Side-chain preferences at a helical site on FliJ

An aspartate projects from a helix of the flagellar protein FliJ, close to a pair of lysines. FliJ is the target here, and the starting design is a 91-residue minibinder. Every structure and binding outcome below comes from computation rather than measurement.

Target: MKYTQKQIDKFNRQKYITELEKISKNLFRMLRDENVCSQSFMVKFEELKKKFDTKEVVQLDSEYHQELKVYIERLYTQTCAVELFSDKALNDIRDAEMSNLNRLQKLKNATSYKKDKHKSKHKHEDWG

Starting binder: SEEEELDEEDKKILKEVREFIIKAYYGYRQPKIDIKKMKEYIKYLNKLADKVKEIKSERVKKFLINLIENAKESIKSRIKIEKKKEEAKKQ

Predicted starting complex, target first:
Amino acid sequence: MKYTQKQIDKFNRQKYITELEKISKNLFRMLRDENVCSQSFMVKFEELKKKFDTKEVVQLDSEYHQELKVYIERLYTQTCAVELFSDKALNDIRDAEMSNLNRLQKLKNATSYKKDKHKSKHKHEDWG
Amino acid sequence: SEEEELDEEDKKILKEVREFIIKAYYGYRQPKIDIKKMKEYIKYLNKLADKVKEIKSERVKKFLINLIENAKESIKSRIKIEKKKEEAKKQ
Repeated sequence: MKYTQKQIDKFNRQKYITELEKISKNLFRMLRDENVCSQSFMVKFEELKKKFDTKEVVQLDSEYHQELKVYIERLYTQTCAVELFSDKALNDIRDAEMSNLNRLQKLKNATSYKKDKHKSKHKHEDWG
Repeated sequence: SEEEELDEEDKKILKEVREFIIKAYYGYRQPKIDIKKMKEYIKYLNKLADKVKEIKSERVKKFLINLIENAKESIKSRIKIEKKKEEAKKQ
């Protein structure tokens, strides 16, 4: 056993956040791609959700990640409506959610969560 | 539209299942769960599966059974994770 419980917990936290970002990114891409039909969207969403559900749930400190969780949950509740299997229903969701997607992008850019995940490579202050 | 395929009893079952699937989803997605409450959700999902068997539309029946089974699998996974965390904290 090379890992302590503390190291395992930290690893599991990082994995949960990584998977949260992955499911969000994939869902956003599909919502913006008008060629993705409702059937393909649902199949992919269930696959992503199944994998995500196997991850240990953690407290989220970042407002960005808290908002991603809320957004995914709302999308899932909208897609559970069996009477809305149509591409029209998916397009209605796209129309309603486009401003939300833009808001989430601005929130991502405004948070400092990236400082721990990525070392700054292109920050102008690094020049001098 | 698709709603016109269902009689009033089938619509009632559909609504009950959908509402509980959403409730269960929010329940098992919490950072901390109550294991006893989650086991009660599984028992209720089993009862819903029995009601769904009475639905006349095969397409809707299969859809709802799949949602119920996926919810049960997710709840069981969450219970296992929570039990493992509780055991790890006992030193």

That aspartate, target D53, initially forms a salt bridge with binder R29 and a hydrogen bond with binder S74. Each step mutates the incumbent, the best design so far. Residues belong to the binder unless assigned to the target.

Step 1. According to the structural model, Y25E with F63Y and K85R greatly decreases binding. In the incumbent, Y25 rests against target K49, E73 and Y76, F63 grazes the surface, and K85 pairs with target E56. The variant cannot be placed reliably, and no single mutation can be blamed.

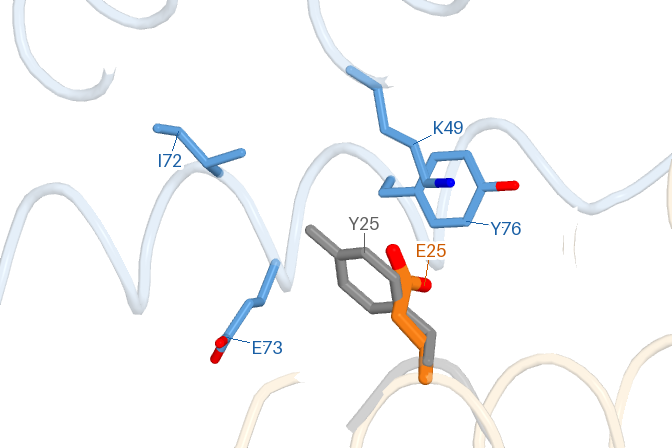
Y25E overlaid on the incumbent's pose, with the old side chain gray, the new one orange and target K49, I72, E73 and Y76 blue. Each close-up shows one of several predicted models, with close polar atoms joined by dashes; some don't hold up in repeat predictions, and the text doesn't count them.

Step 2. Predicted binding with K15R roughly holds. Neither side chain keeps a contact with FliJ from this first-helix position. Two hydrogen bonds appear elsewhere without evident benefit, and the incumbent stays.

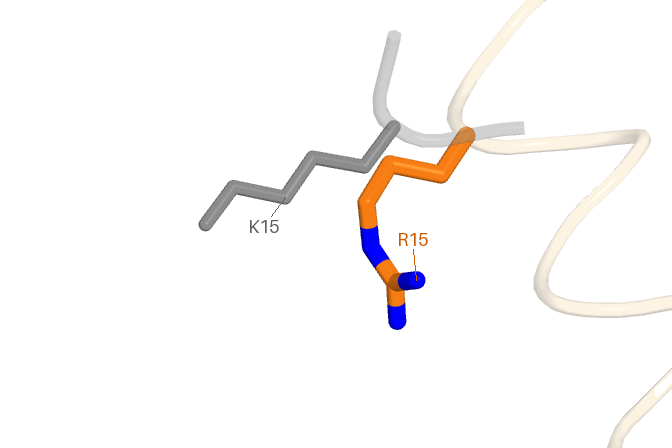
K15R, with no target residue near enough to draw.

Step 3. The variant with I21W and Q30I shows a large loss in predicted affinity. I21 lightly brushes target Y76 and C80, as loop residue Q30 does target V57. Tryptophan may be too bulky here, but no dependable pose emerges to confirm this.

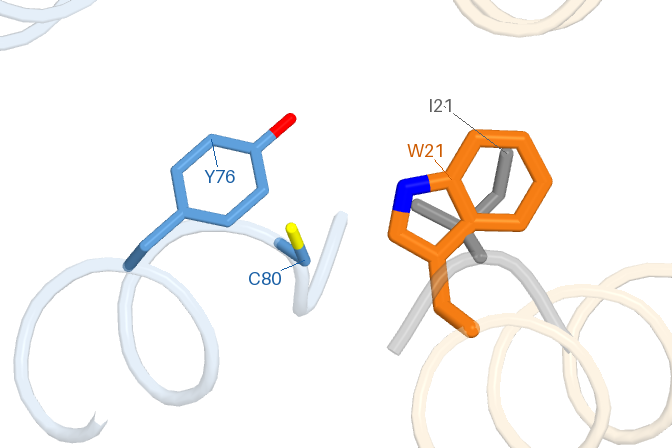
I21W overlaid on the incumbent's pose, beside target Y76 and C80.

Step 4. Introduce Y25H and the result is a decline in modelled binding. Histidine's smaller, more polar ring probably replaces tyrosine poorly against target K49, E73 and Y76, although its placement is uncertain.

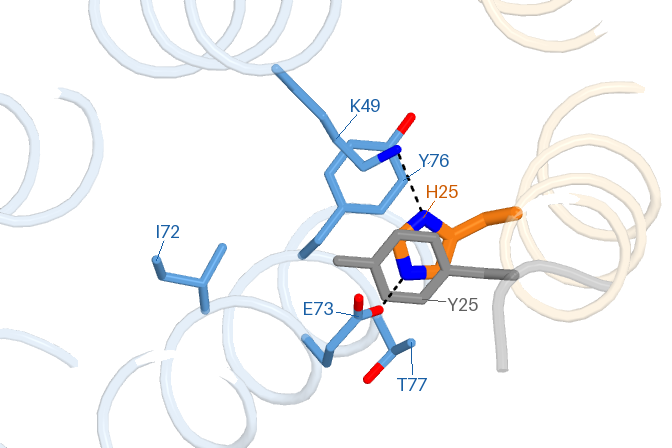
Y25H among target K49, E73 and Y76.

Step 5. Computed against the incumbent, Q30I with P31W is strongly negative for binding. P31 lies against target V57 and may help shape its loop. The variant's contacts are unresolved, and Q30I, shared with step 3, is equally suspect.

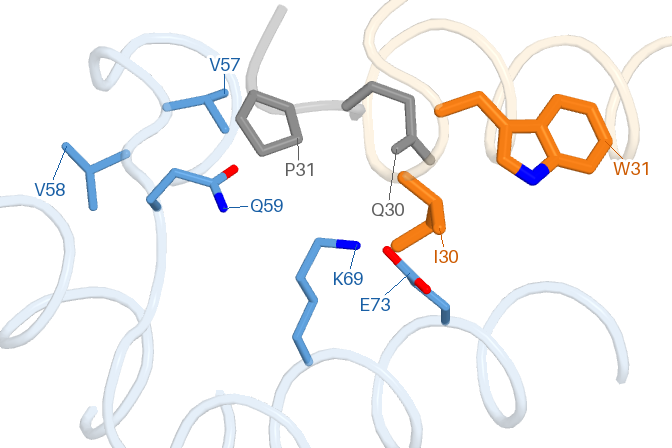
Q30I and P31W overlaid on the incumbent's pose, near target V57, V58 and Q59.

Step 6. Relative to the incumbent, L14Y with F63Y seems to leave predicted complex formation unaffected. Y14 gains packing against target E83 and L84, Y63 remains marginal, and K85 loses its salt bridge. Neither mutation is kept, but this tolerance makes F63Y a less likely cause of the loss in step 1.

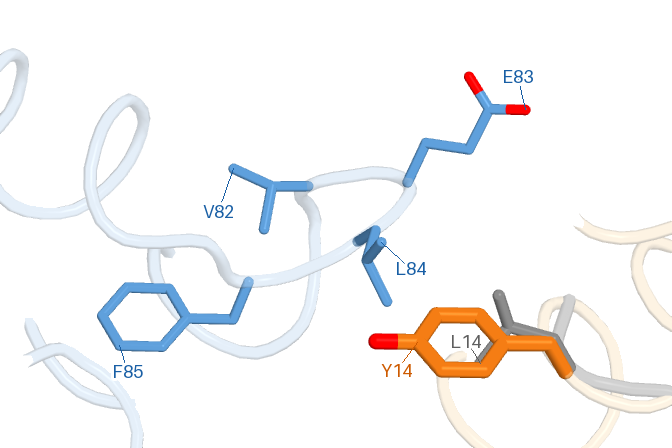
L14Y near target E83 and L84, with the old binder overlaid on the new pose.

Step 7. According to the model, I22V with R29Q increases binding, and both are carried forward. V22 meets target C80 as well as T77. Q29 trades the salt bridge to target D53 for a hydrogen bond, keeps its contacts with target Y16 and F52, and adds a backbone hydrogen bond to target K69. Y28 also bonds to target D53. A neutral amide may suit these mixed charges, although either mutation could supply the gain.

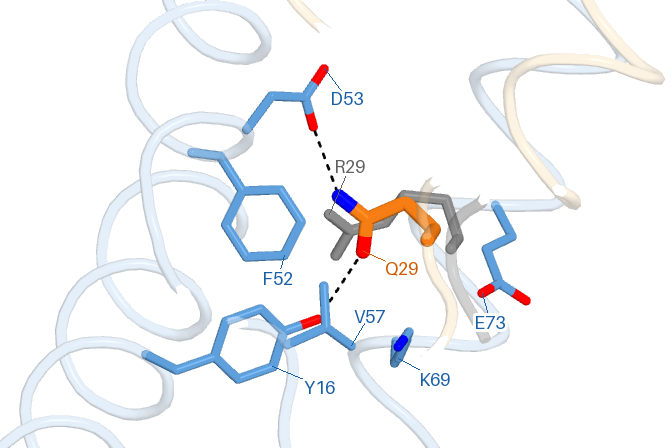
R29Q among target Y16, F52, D53 and K69.

Step 8. Predicted binding with Y25R worsens sharply. The tyrosine packed against target K49, E73 and Y76 gives way to a flexible cation, and no credible pose results. In this incumbent, arginine apparently cannot make up for the lost ring.

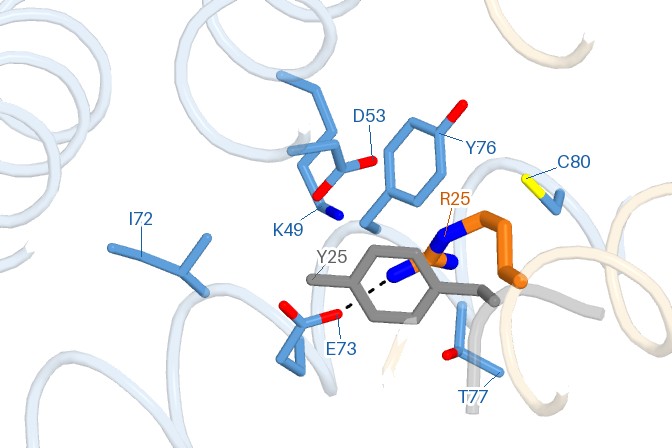
Y25R beside target K49, D53, E73 and Y76.

Step 9. The variant with V22I and Y28H suffers a large loss in computed affinity. Its binding mode is undetermined. Since the starting design accommodates I22, suspicion falls on H28, which may be too short to reproduce tyrosine's hydrogen bonds to target K49 and D53.

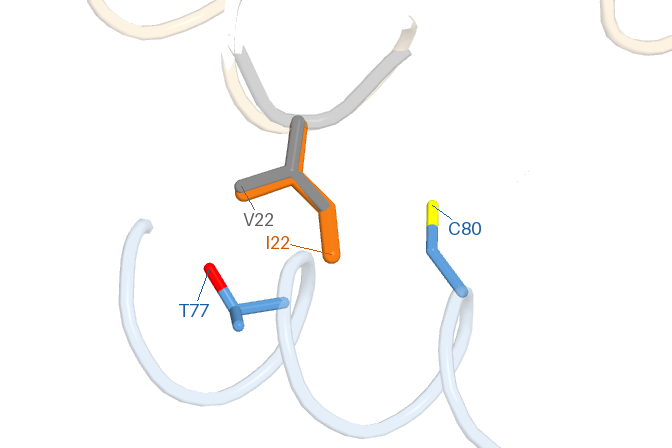
V22I overlaid on the incumbent's pose, beside target T77 and C80.

Step 10. Introduce L67K and predicted binding improves, giving a new incumbent. Leucine on the third helix merely leans on target E46. Lysine forms a salt bridge with that residue, hydrogen-bonds to target T79 and packs against target C80. Matching the carboxylate's charge plausibly outweighs the contacts that Y28 loses with target D53.

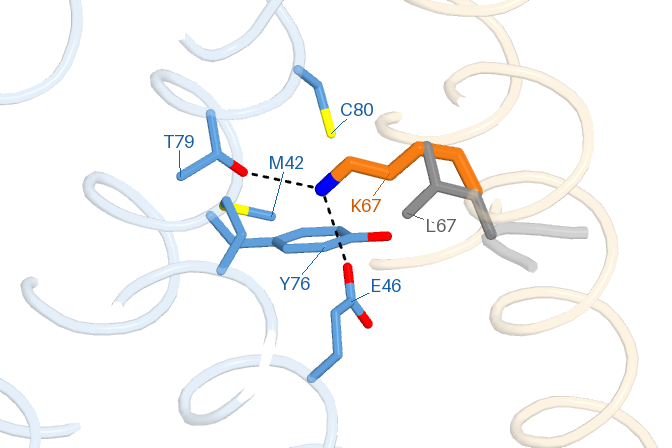
L67K among target E46, T79 and C80.

Step 11. Computed against the incumbent, V22H with S74Y is strongly negative for binding. V22 sits against target T77, and S74 hydrogen-bonds to target D53. Larger rings could crowd either contact, but the variant's pose is too uncertain to tell.

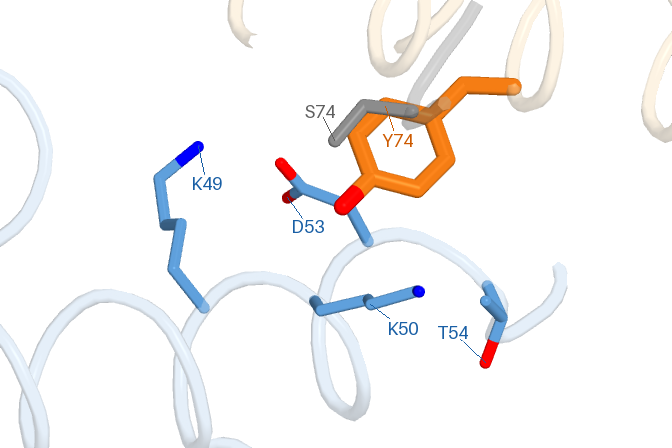
S74Y near target K49, K50, D53 and T54.

Step 12. Relative to the incumbent, Q30Y with K67L and E73A seems to disfavor modelled complex formation heavily. The last two remove the charges that pair with target E46 and K50, a plausible cost. No trustworthy pose remains, and the bulkier loop residue may also contribute.

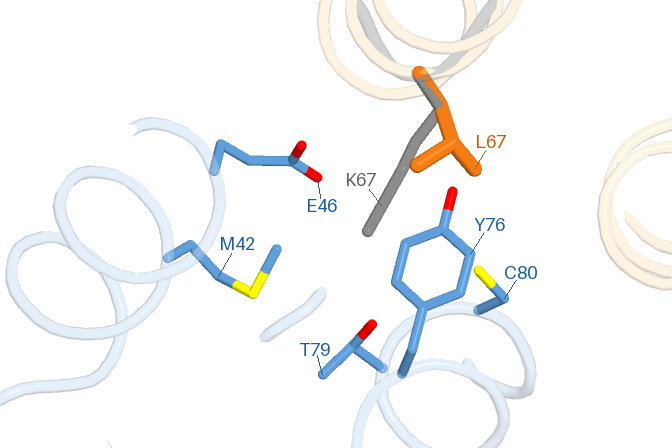
K67L overlaid on the incumbent's pose, near target E46, T79 and C80.

Step 13. According to the model, L14A with R18G increases binding, and both are kept. The smaller residues largely give up packing against target E83, C80 and A81. Meanwhile V22 meets target C80 and Y28 regains target D53. Trimming may let the first helix settle, but the contacts do not clearly explain the gain.

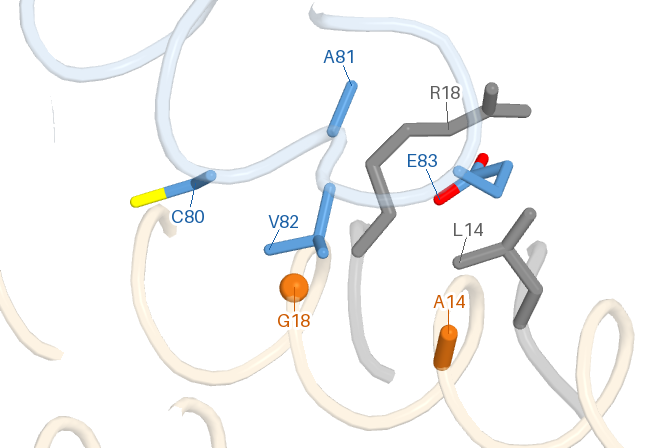
L14A and R18G opposite target C80, A81, V82 and E83.

Step 14. Predicted binding with E2Q, Y28E and K67T worsens severely. E2 has no stable partner, whereas Y28E puts an acid near target D53 and K67T removes the charge paired with target E46. Either could explain why the variant finds no convincing pose.

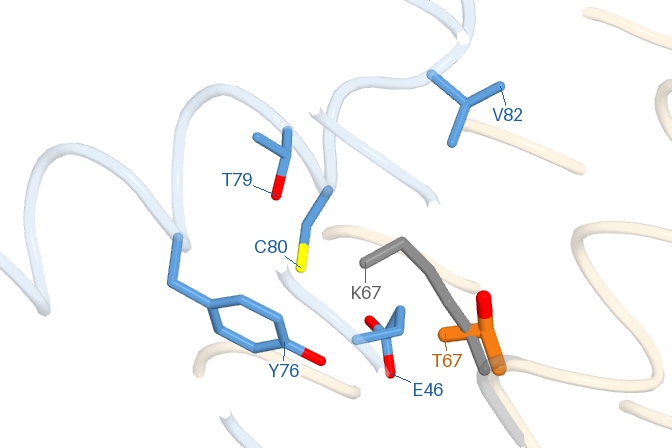
K67T overlaid on the incumbent's pose, near target E46, T79 and C80.

Step 15. Variant Y28I shows a large loss in predicted affinity. Isoleucine cannot make tyrosine's hydrogen bonds to target K49 and D53. Although the new contacts are undefined, this lone substitution points to the importance of Y28, probably through its reach and hydroxyl group.

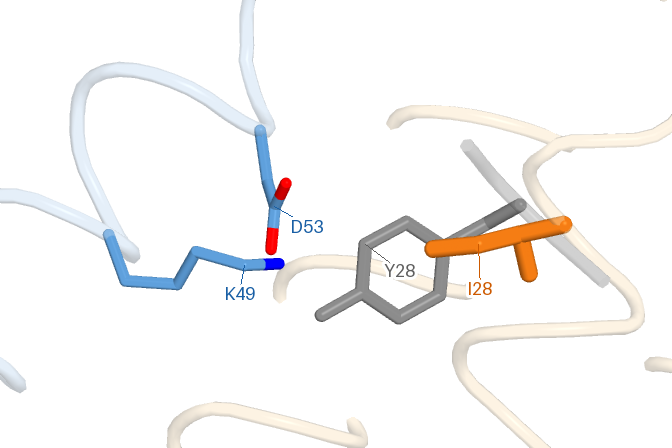
Y28I beside target K49 and D53.

Step 16. Introduce Q29F and modelled binding declines. Phenylalanine packs against target Y16, F52, V57 and K69, but glutamine's hydrogen bonds to target Y16, D53 and K69 disappear. Polar pairing appears to be worth more here than nonpolar contact.

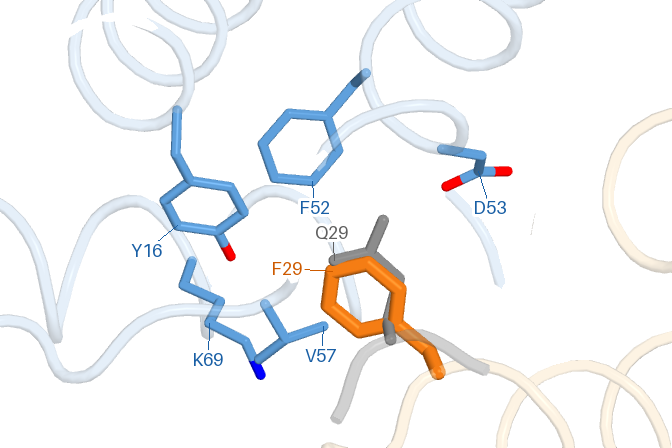
Q29F among target Y16, F52, D53, V57 and K69.

Step 17. Computed against the incumbent, Y25R with F63Q and R78Q is positive for binding, and all three are kept. R25 retains tyrosine's packing partners and forms salt bridges with target D53 and E73, despite the like charge of nearby target K49. Q63 stays against target M42. Q78 hydrogen-bonds to the backbone of target D53 and K55, where R78 made little contact. Given step 8, context matters: removing R78's charge may help accommodate another arginine, although no variant isolates this.

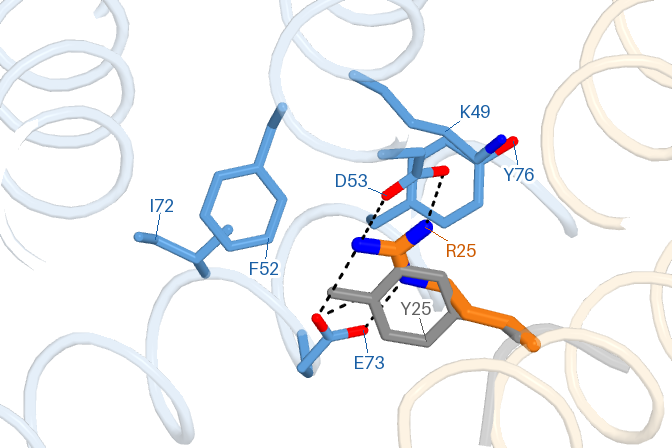
Y25R among target K49, F52, D53, E73 and Y76.

The best design overall is that of step 17, predicted to bind far better than the start. It carries L14A, R18G, I22V, Y25R, R29Q, F63Q, L67K and R78Q.

Final binder: SEEEELDEEDKKIAKEVGEFIVKARYGYQQPKIDIKKMKEYIKYLNKLADKVKEIKSERVKKQLINKIENAKESIKSQIKIEKKKEEAKKQ

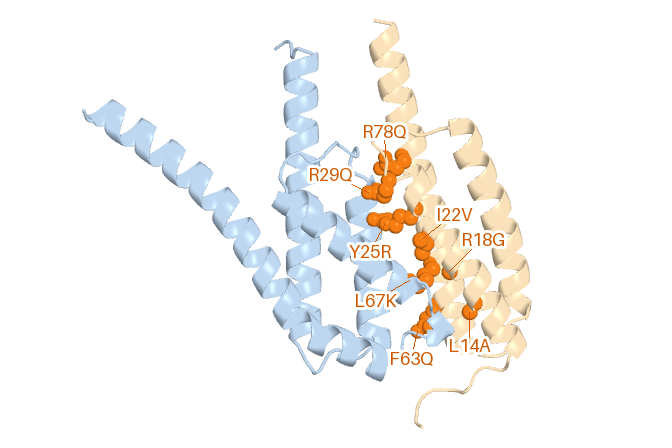
The final complex, with the target pale blue, the binder pale orange and side chains changed from the start as orange spheres.

The predictions favor a binder that surrounds target D53 and K49 with polar partners: tyrosine at 28, glutamine at 29 and serine at 74, joined in the best design by glutamine at 78. They also favor lysine at 67 against target E46, while E73 and K85 complement target K50 and E56. Compact V22 and P31 supply packing, and small residues at 14 and 18 are favored as a pair. Position 25 suits tyrosine, with arginine favored only alongside F63Q and R78Q.

The clearest things to avoid are nonpolar replacements at 28 or 29, and histidine or unaccompanied arginine at 25. Bulky rings at 21, 22, 31 or 74, hydrophobic residues at 30 and loss of the third helix's salt bridges also appear unfavorable, although that evidence comes mainly from combined mutations.